Scientist: The starting design is a 69-residue minibinder against a putative pre-16S rRNA nuclease from Gammaproteobacteria.

Target: MRPTLTVLGFDFGMSRIGVAVGQSITRTASPLAIVGARDGIPAWQDLDEFIKQWQPSHLIVGEPINMDGSDSQMARLARKFARRIEARWHIPSEMVDERLTSAEARSLSDEVRVDDVAAVLITETWLASHQAQNPT

Binder: MSEEERREIFIREARRLGVSRELAERYWREVGGKIDPDTSELEIRNIAYVWVGAQASNPEERFEFLRRQ

The predicted pose of the binder on its target:
């Protein structure tokens, strides 16, 4: 199957949320913004505008489980965020294990890995794995 | 929508992003054949936006572009 998909990816945080846009034809993503949040509640108006502008078919959220594979509080909050955005916009959400980003991408300096860049990496990880699957 | 209309939408968006017409036409030749004829104008603009971003920087420039200094 060769669907044309535009997706939004999210790097969830309690005070800031990174946002990126990805495209299945190009298999790449671009940073869009860092959106403010208060106790994990995003500035909904800003996110609503991205949904209107890009009309994504999928929402991608990073899942920051611990490197040893154990669950984390932040991973649980990220899953909650994913459920909230799926319910708000009626667009399917999917989690991406943040440990699966490429070793080369993760070796970049911490100064480069700000929130919207992290969202790009999350989104590109999904695009790579999604492209390998055949829908039934 | 005709292929010519899809091509013009793509080229217009690439040029808005600072790409010469010649380079935009080359980009179209690389990706236009992959675009479903039923693809909306919005999706063509989305494709152009992301494609130009991916082409405008090598890996080092891409991350420098993303950094704020």

How does it sit?

Colleague: Binder helix 3 lies across the target's strands, with I47 and V50 around target Q23, while helix 4 reaches target P31 and V117. Every structure and binding outcome here is predicted, with nothing measured.

Scientist: What does A54R+R62Y do? Binder A54 touches target T28, and binder R62 bonds to the target's A29 backbone and E124.

Colleague: It is computed to be unfavorable. Arginine takes over the salt bridge to target E124 and tyrosine meets target P31, perhaps too little to repay the lost backbone bond.

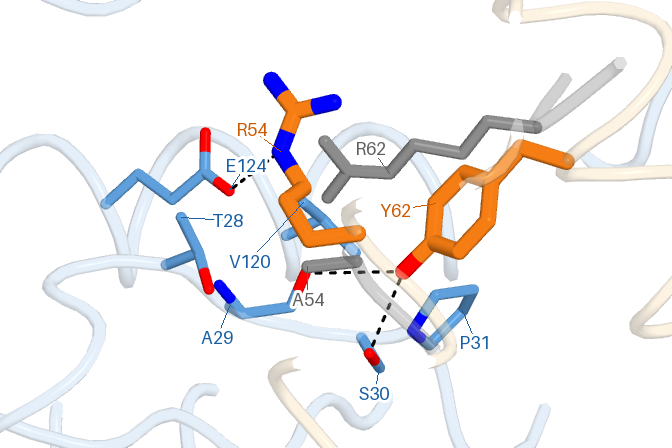
A54R+R62Y near target T28, P31 and E124, with old side chains gray, new ones orange and target residues blue. Here and below, any dashes link polar atoms that lie close in one sampled model; the text follows the consensus of the predictions, so the two can differ.

Scientist: And A54R+P59W? Binder P59, in helix 4, has no stable partner.

Colleague: This pair is computed to be favorable and becomes the parent sequence. Arginine again pairs with target E124, while tryptophan covers target P31, V117 and V120. Burying that hydrophobic patch probably helps, though neither mutation appears alone.

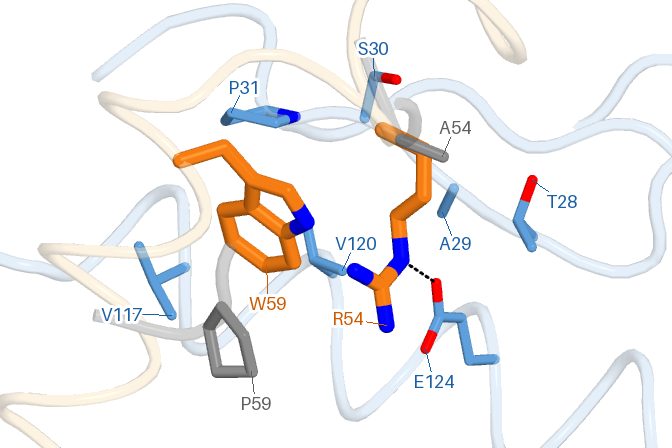
A54R+P59W near target P31, V117, V120 and E124, with the old binder overlaid on the new pose.

Scientist: What about W51Y+R62Y? Binder W51 rests on target T26, and binder R62 now engages target D116 and V117.

Colleague: That is computed to be unfavorable. The tyrosines touch target T26 and P31, but the salt bridge to target D116 disappears, a plausible cost.

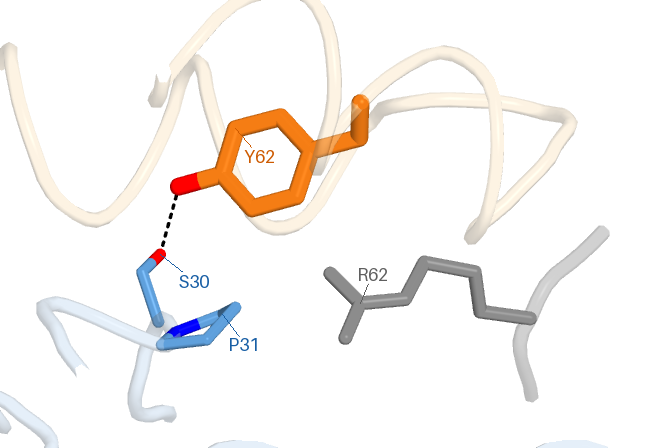
R62Y beside target S30 and P31, with the old binder overlaid on the new pose.

Scientist: In T39N+I47Q, the loop threonine grazes target T4, and the isoleucine lies against target Q23 and I25.

Colleague: The mutant is computed to be strongly unfavorable. No reliable pose emerges, so I can only suspect that glutamine spoils the nonpolar packing.

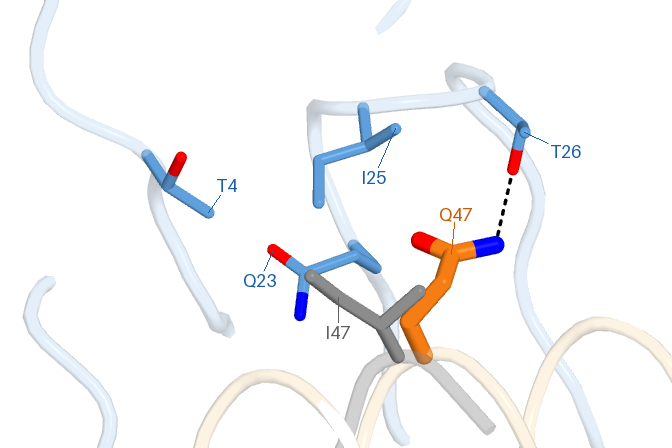
I47Q near target Q23 and I25.

Scientist: How about K34T+L42R+Q69K? These binder residues touch target I25, Q55 and L108, respectively.

Colleague: Together they are computed to be unfavorable. Arginine adds a hydrogen bond to target Q55, but the other two contacts fade, which may outweigh it.

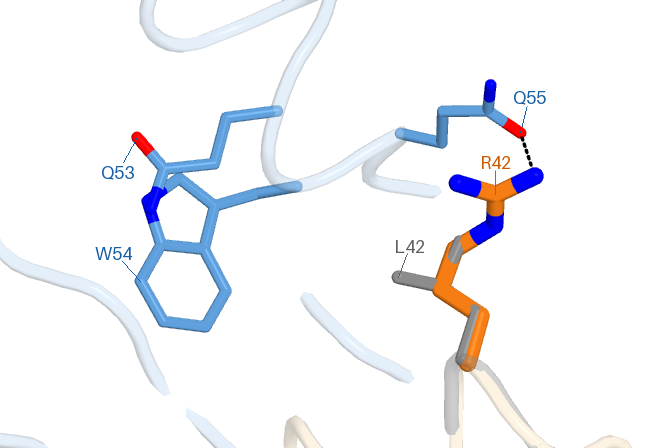
L42R beside target Q53, W54 and Q55.

Scientist: And E43P+L66M? The glutamate hydrogen-bonds to target T6 and Q23; the leucine contacts target L108 and V117.

Colleague: It is computed to be unfavorable. The pose shifts, and methionine meets target S30 and P31. Proline loses the hydrogen bonds and may strain helix 3.

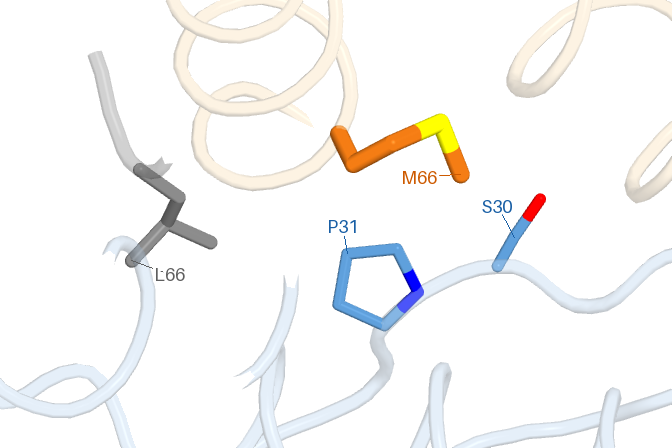
L66M near target S30 and P31, with the old binder overlaid on the new pose.

Scientist: V50N+W59M replaces the valine against target V21, Q23 and A29, and the tryptophan over target P31, V117 and V120.

Colleague: The effect is computed to be very unfavorable, with no dependable placement. Burying a polar amide and removing an aromatic ring could both hurt.

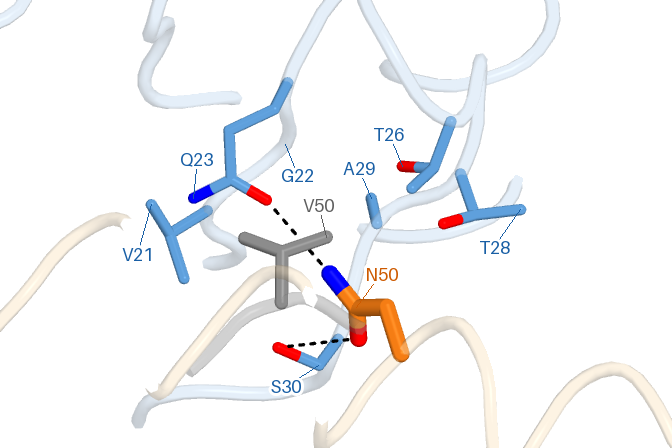
V50N among target V21, Q23 and A29.

Scientist: What of R54S+W59F, changing that tryptophan and the arginine paired with target E124?

Colleague: It is computed to be about neutral, so the parent sequence stays. Phenylalanine keeps only target V117. Serine hydrogen-bonds to target T28, possibly offsetting the lost salt bridge and packing.

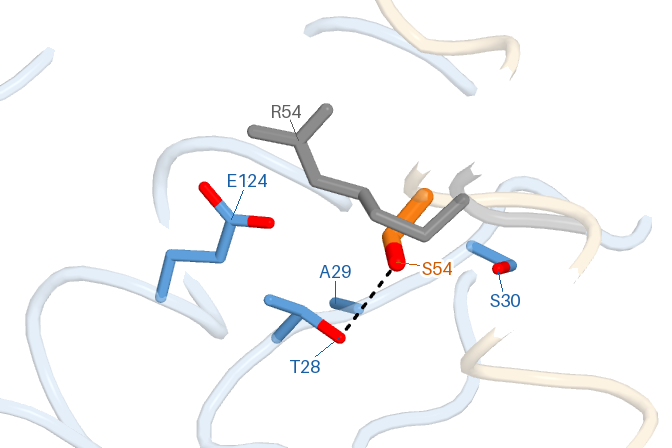
R54S near target T28, S30 and E124.

Scientist: And V31Q+R62I? The helix 2 valine brushes target I25 and T26, while the arginine pairs with target D116.

Colleague: This mutant is computed to be unfavorable. Neither replacement holds a contact, and binder K34 and W51 lose their packing, so the cost may be spread out.

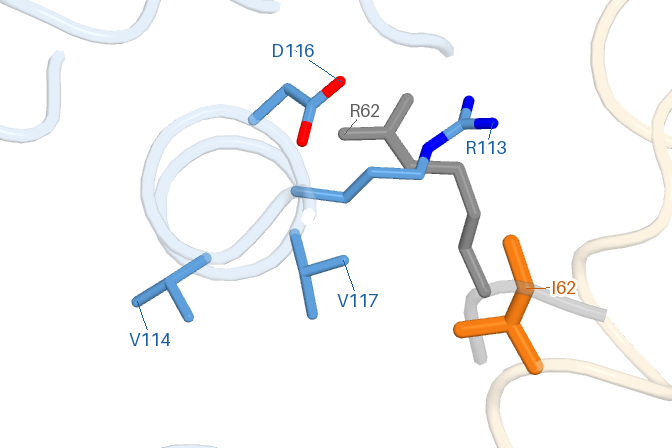
R62I near target D116 and V117.

Scientist: W51V+W59Y changes both interface tryptophans, one on target T26, the other on the hydrophobic patch.

Colleague: The swap is computed to be unfavorable. Valine hardly reaches target T26, and tyrosine gives up target P31 while hydrogen-bonding to target E124. Smaller side chains probably bury less surface.

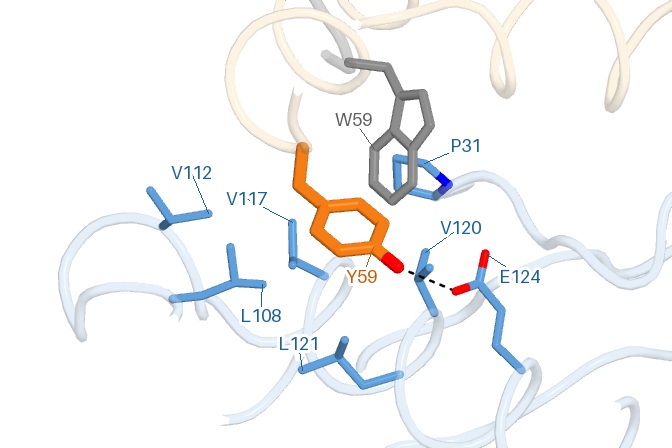
W59Y near target P31, V117, V120 and E124.

Scientist: What about K34D+F63R? The helix 2 lysine leans on target I25, the helix 4 phenylalanine on target L121.

Colleague: Computed to be favorable, both join the parent sequence. The pose shifts, with arginine forming a salt bridge to target D116 and aspartate skimming target M1, R2 and I25. Better charge matching may explain it.

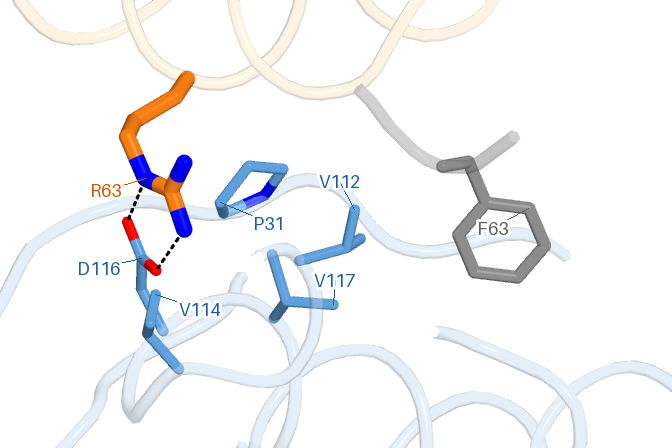
F63R near target D116 and V117, with the old binder overlaid on the new pose.

Scientist: And E3L+W51Y? The helix 1 glutamate has no lasting contact, and the tryptophan now just grazes target T26.

Colleague: That pair is computed to be unfavorable. Tyrosine settles against target T26 and leucine finds no partner. Binder V31 and I35 lose their packing against target I25, which might contribute.

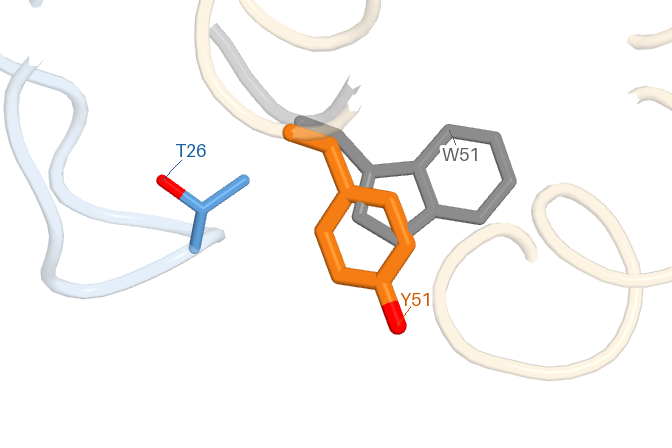
W51Y beside target T26.

Scientist: In Y27M+L42F, the helix 2 tyrosine skims target I25 and T26, and the leucine touches target Q55.

Colleague: This is computed to be strongly unfavorable. Phenylalanine spreads over target Q53, W54 and Q55, while methionine disengages. The contacts don't explain so large a drop.

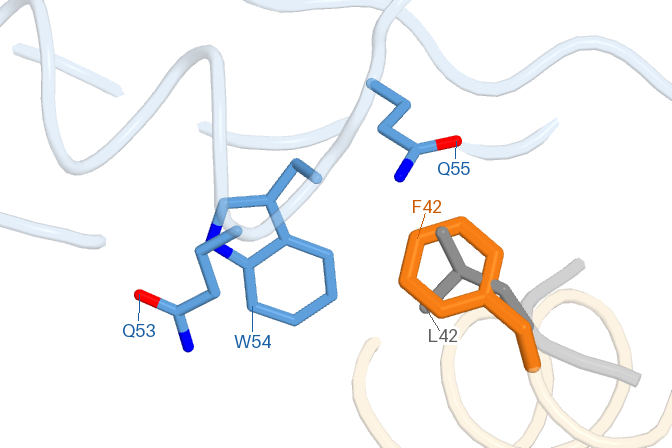
L42F beside target Q53, W54 and Q55.

Scientist: How about L42Q+E43V, changing that leucine and the glutamate bonded to target T6 and Q23?

Colleague: It too is computed to be very unfavorable, leaving the pose uncertain. Valine's side chain cannot hydrogen-bond, which may matter, though glutamine could share the blame.

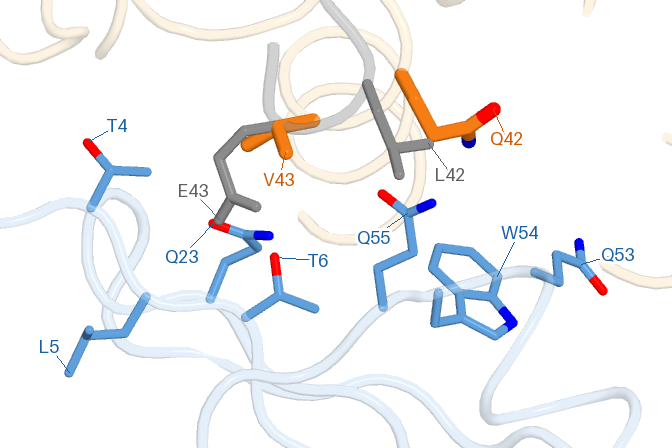
L42Q+E43V near target T6, Q23 and Q55.

Scientist: And R16K+R62Y? Binder R16, in helix 1, lacks a steady partner; binder R62 now touches target P31 and bonds to the target's A29 backbone.

Colleague: The mutant is computed to be favorable and becomes the parent sequence. Tyrosine lies against target S30 and P31, and binder R45 bonds to the target's Q53 backbone. Perhaps tyrosine suits now because binder R63 supplies helix 4's salt bridge.

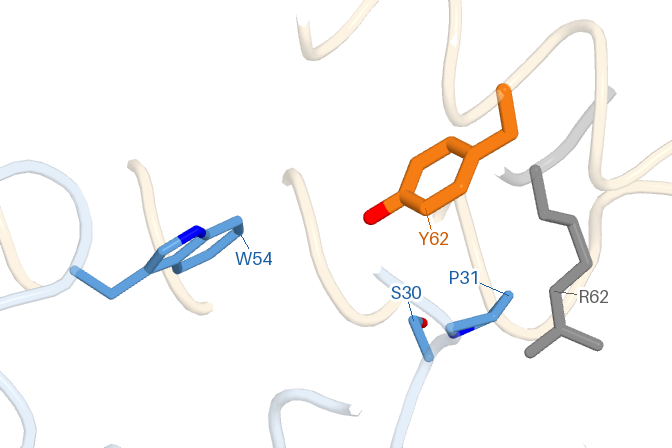
R62Y near target S30, P31 and W54, with the old binder overlaid on the new pose.

Scientist: What about L17I+W51Y+A56P? Of these, only the tryptophan steadily touches the target, at T26.

Colleague: The trio is computed to be favorable and is kept. Tyrosine retains that contact, isoleucine and proline make none, and binder V31, V50 and R54 gain packing. Since other mutants with W51Y lose, its companions may help by subtly reshaping the binder.

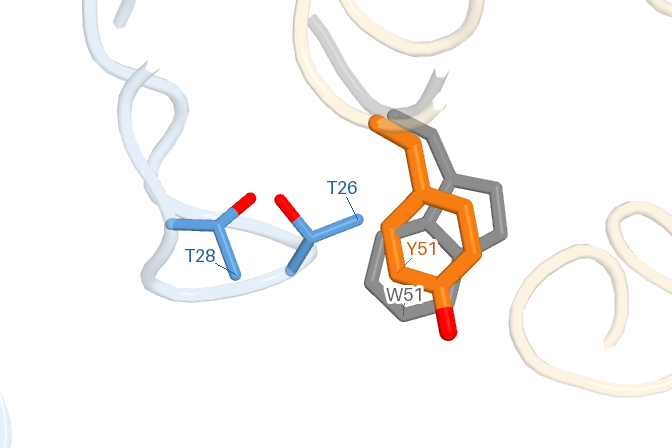
W51Y near target T26 and T28.

Scientist: Which design is best overall?

Colleague: The one carrying R16K+L17I+K34D+W51Y+A54R+A56P+P59W+R62Y+F63R. It is computed to be far more favorable than the start, with a confidently predicted interface.

Sequence: MSEEERREIFIREARKIGVSRELAERYWREVGGDIDPDTSELEIRNIAYVYVGRQPSNWEEYREFLRRQ

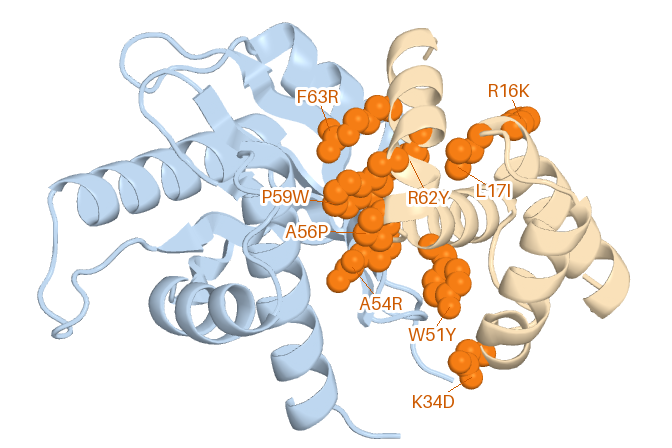
The final complex, with the target pale blue, the binder pale orange and changed side chains as orange spheres.

Scientist: So what does this target want?

Colleague: On binder helix 3, the predictions favor nonpolar I47 and V50 around target Q23, leucine at 42 against target Q55, and polar E43 and N46 by target T4 and T6. They favor an aromatic at 51 against target T26, and arginine at 54 for target E124, though serine appears tolerated there.

On helix 4, they favor an aromatic at 59 over target V117, arginine at 63 facing target D116 and, alongside that arginine, tyrosine at 62 on target S30 and P31.

Mutants with amides at binder 47 or 50, or any tried replacement of binder L42 or E43, fare worse. Because every mutation comes with others, these preferences remain inferences from combinations.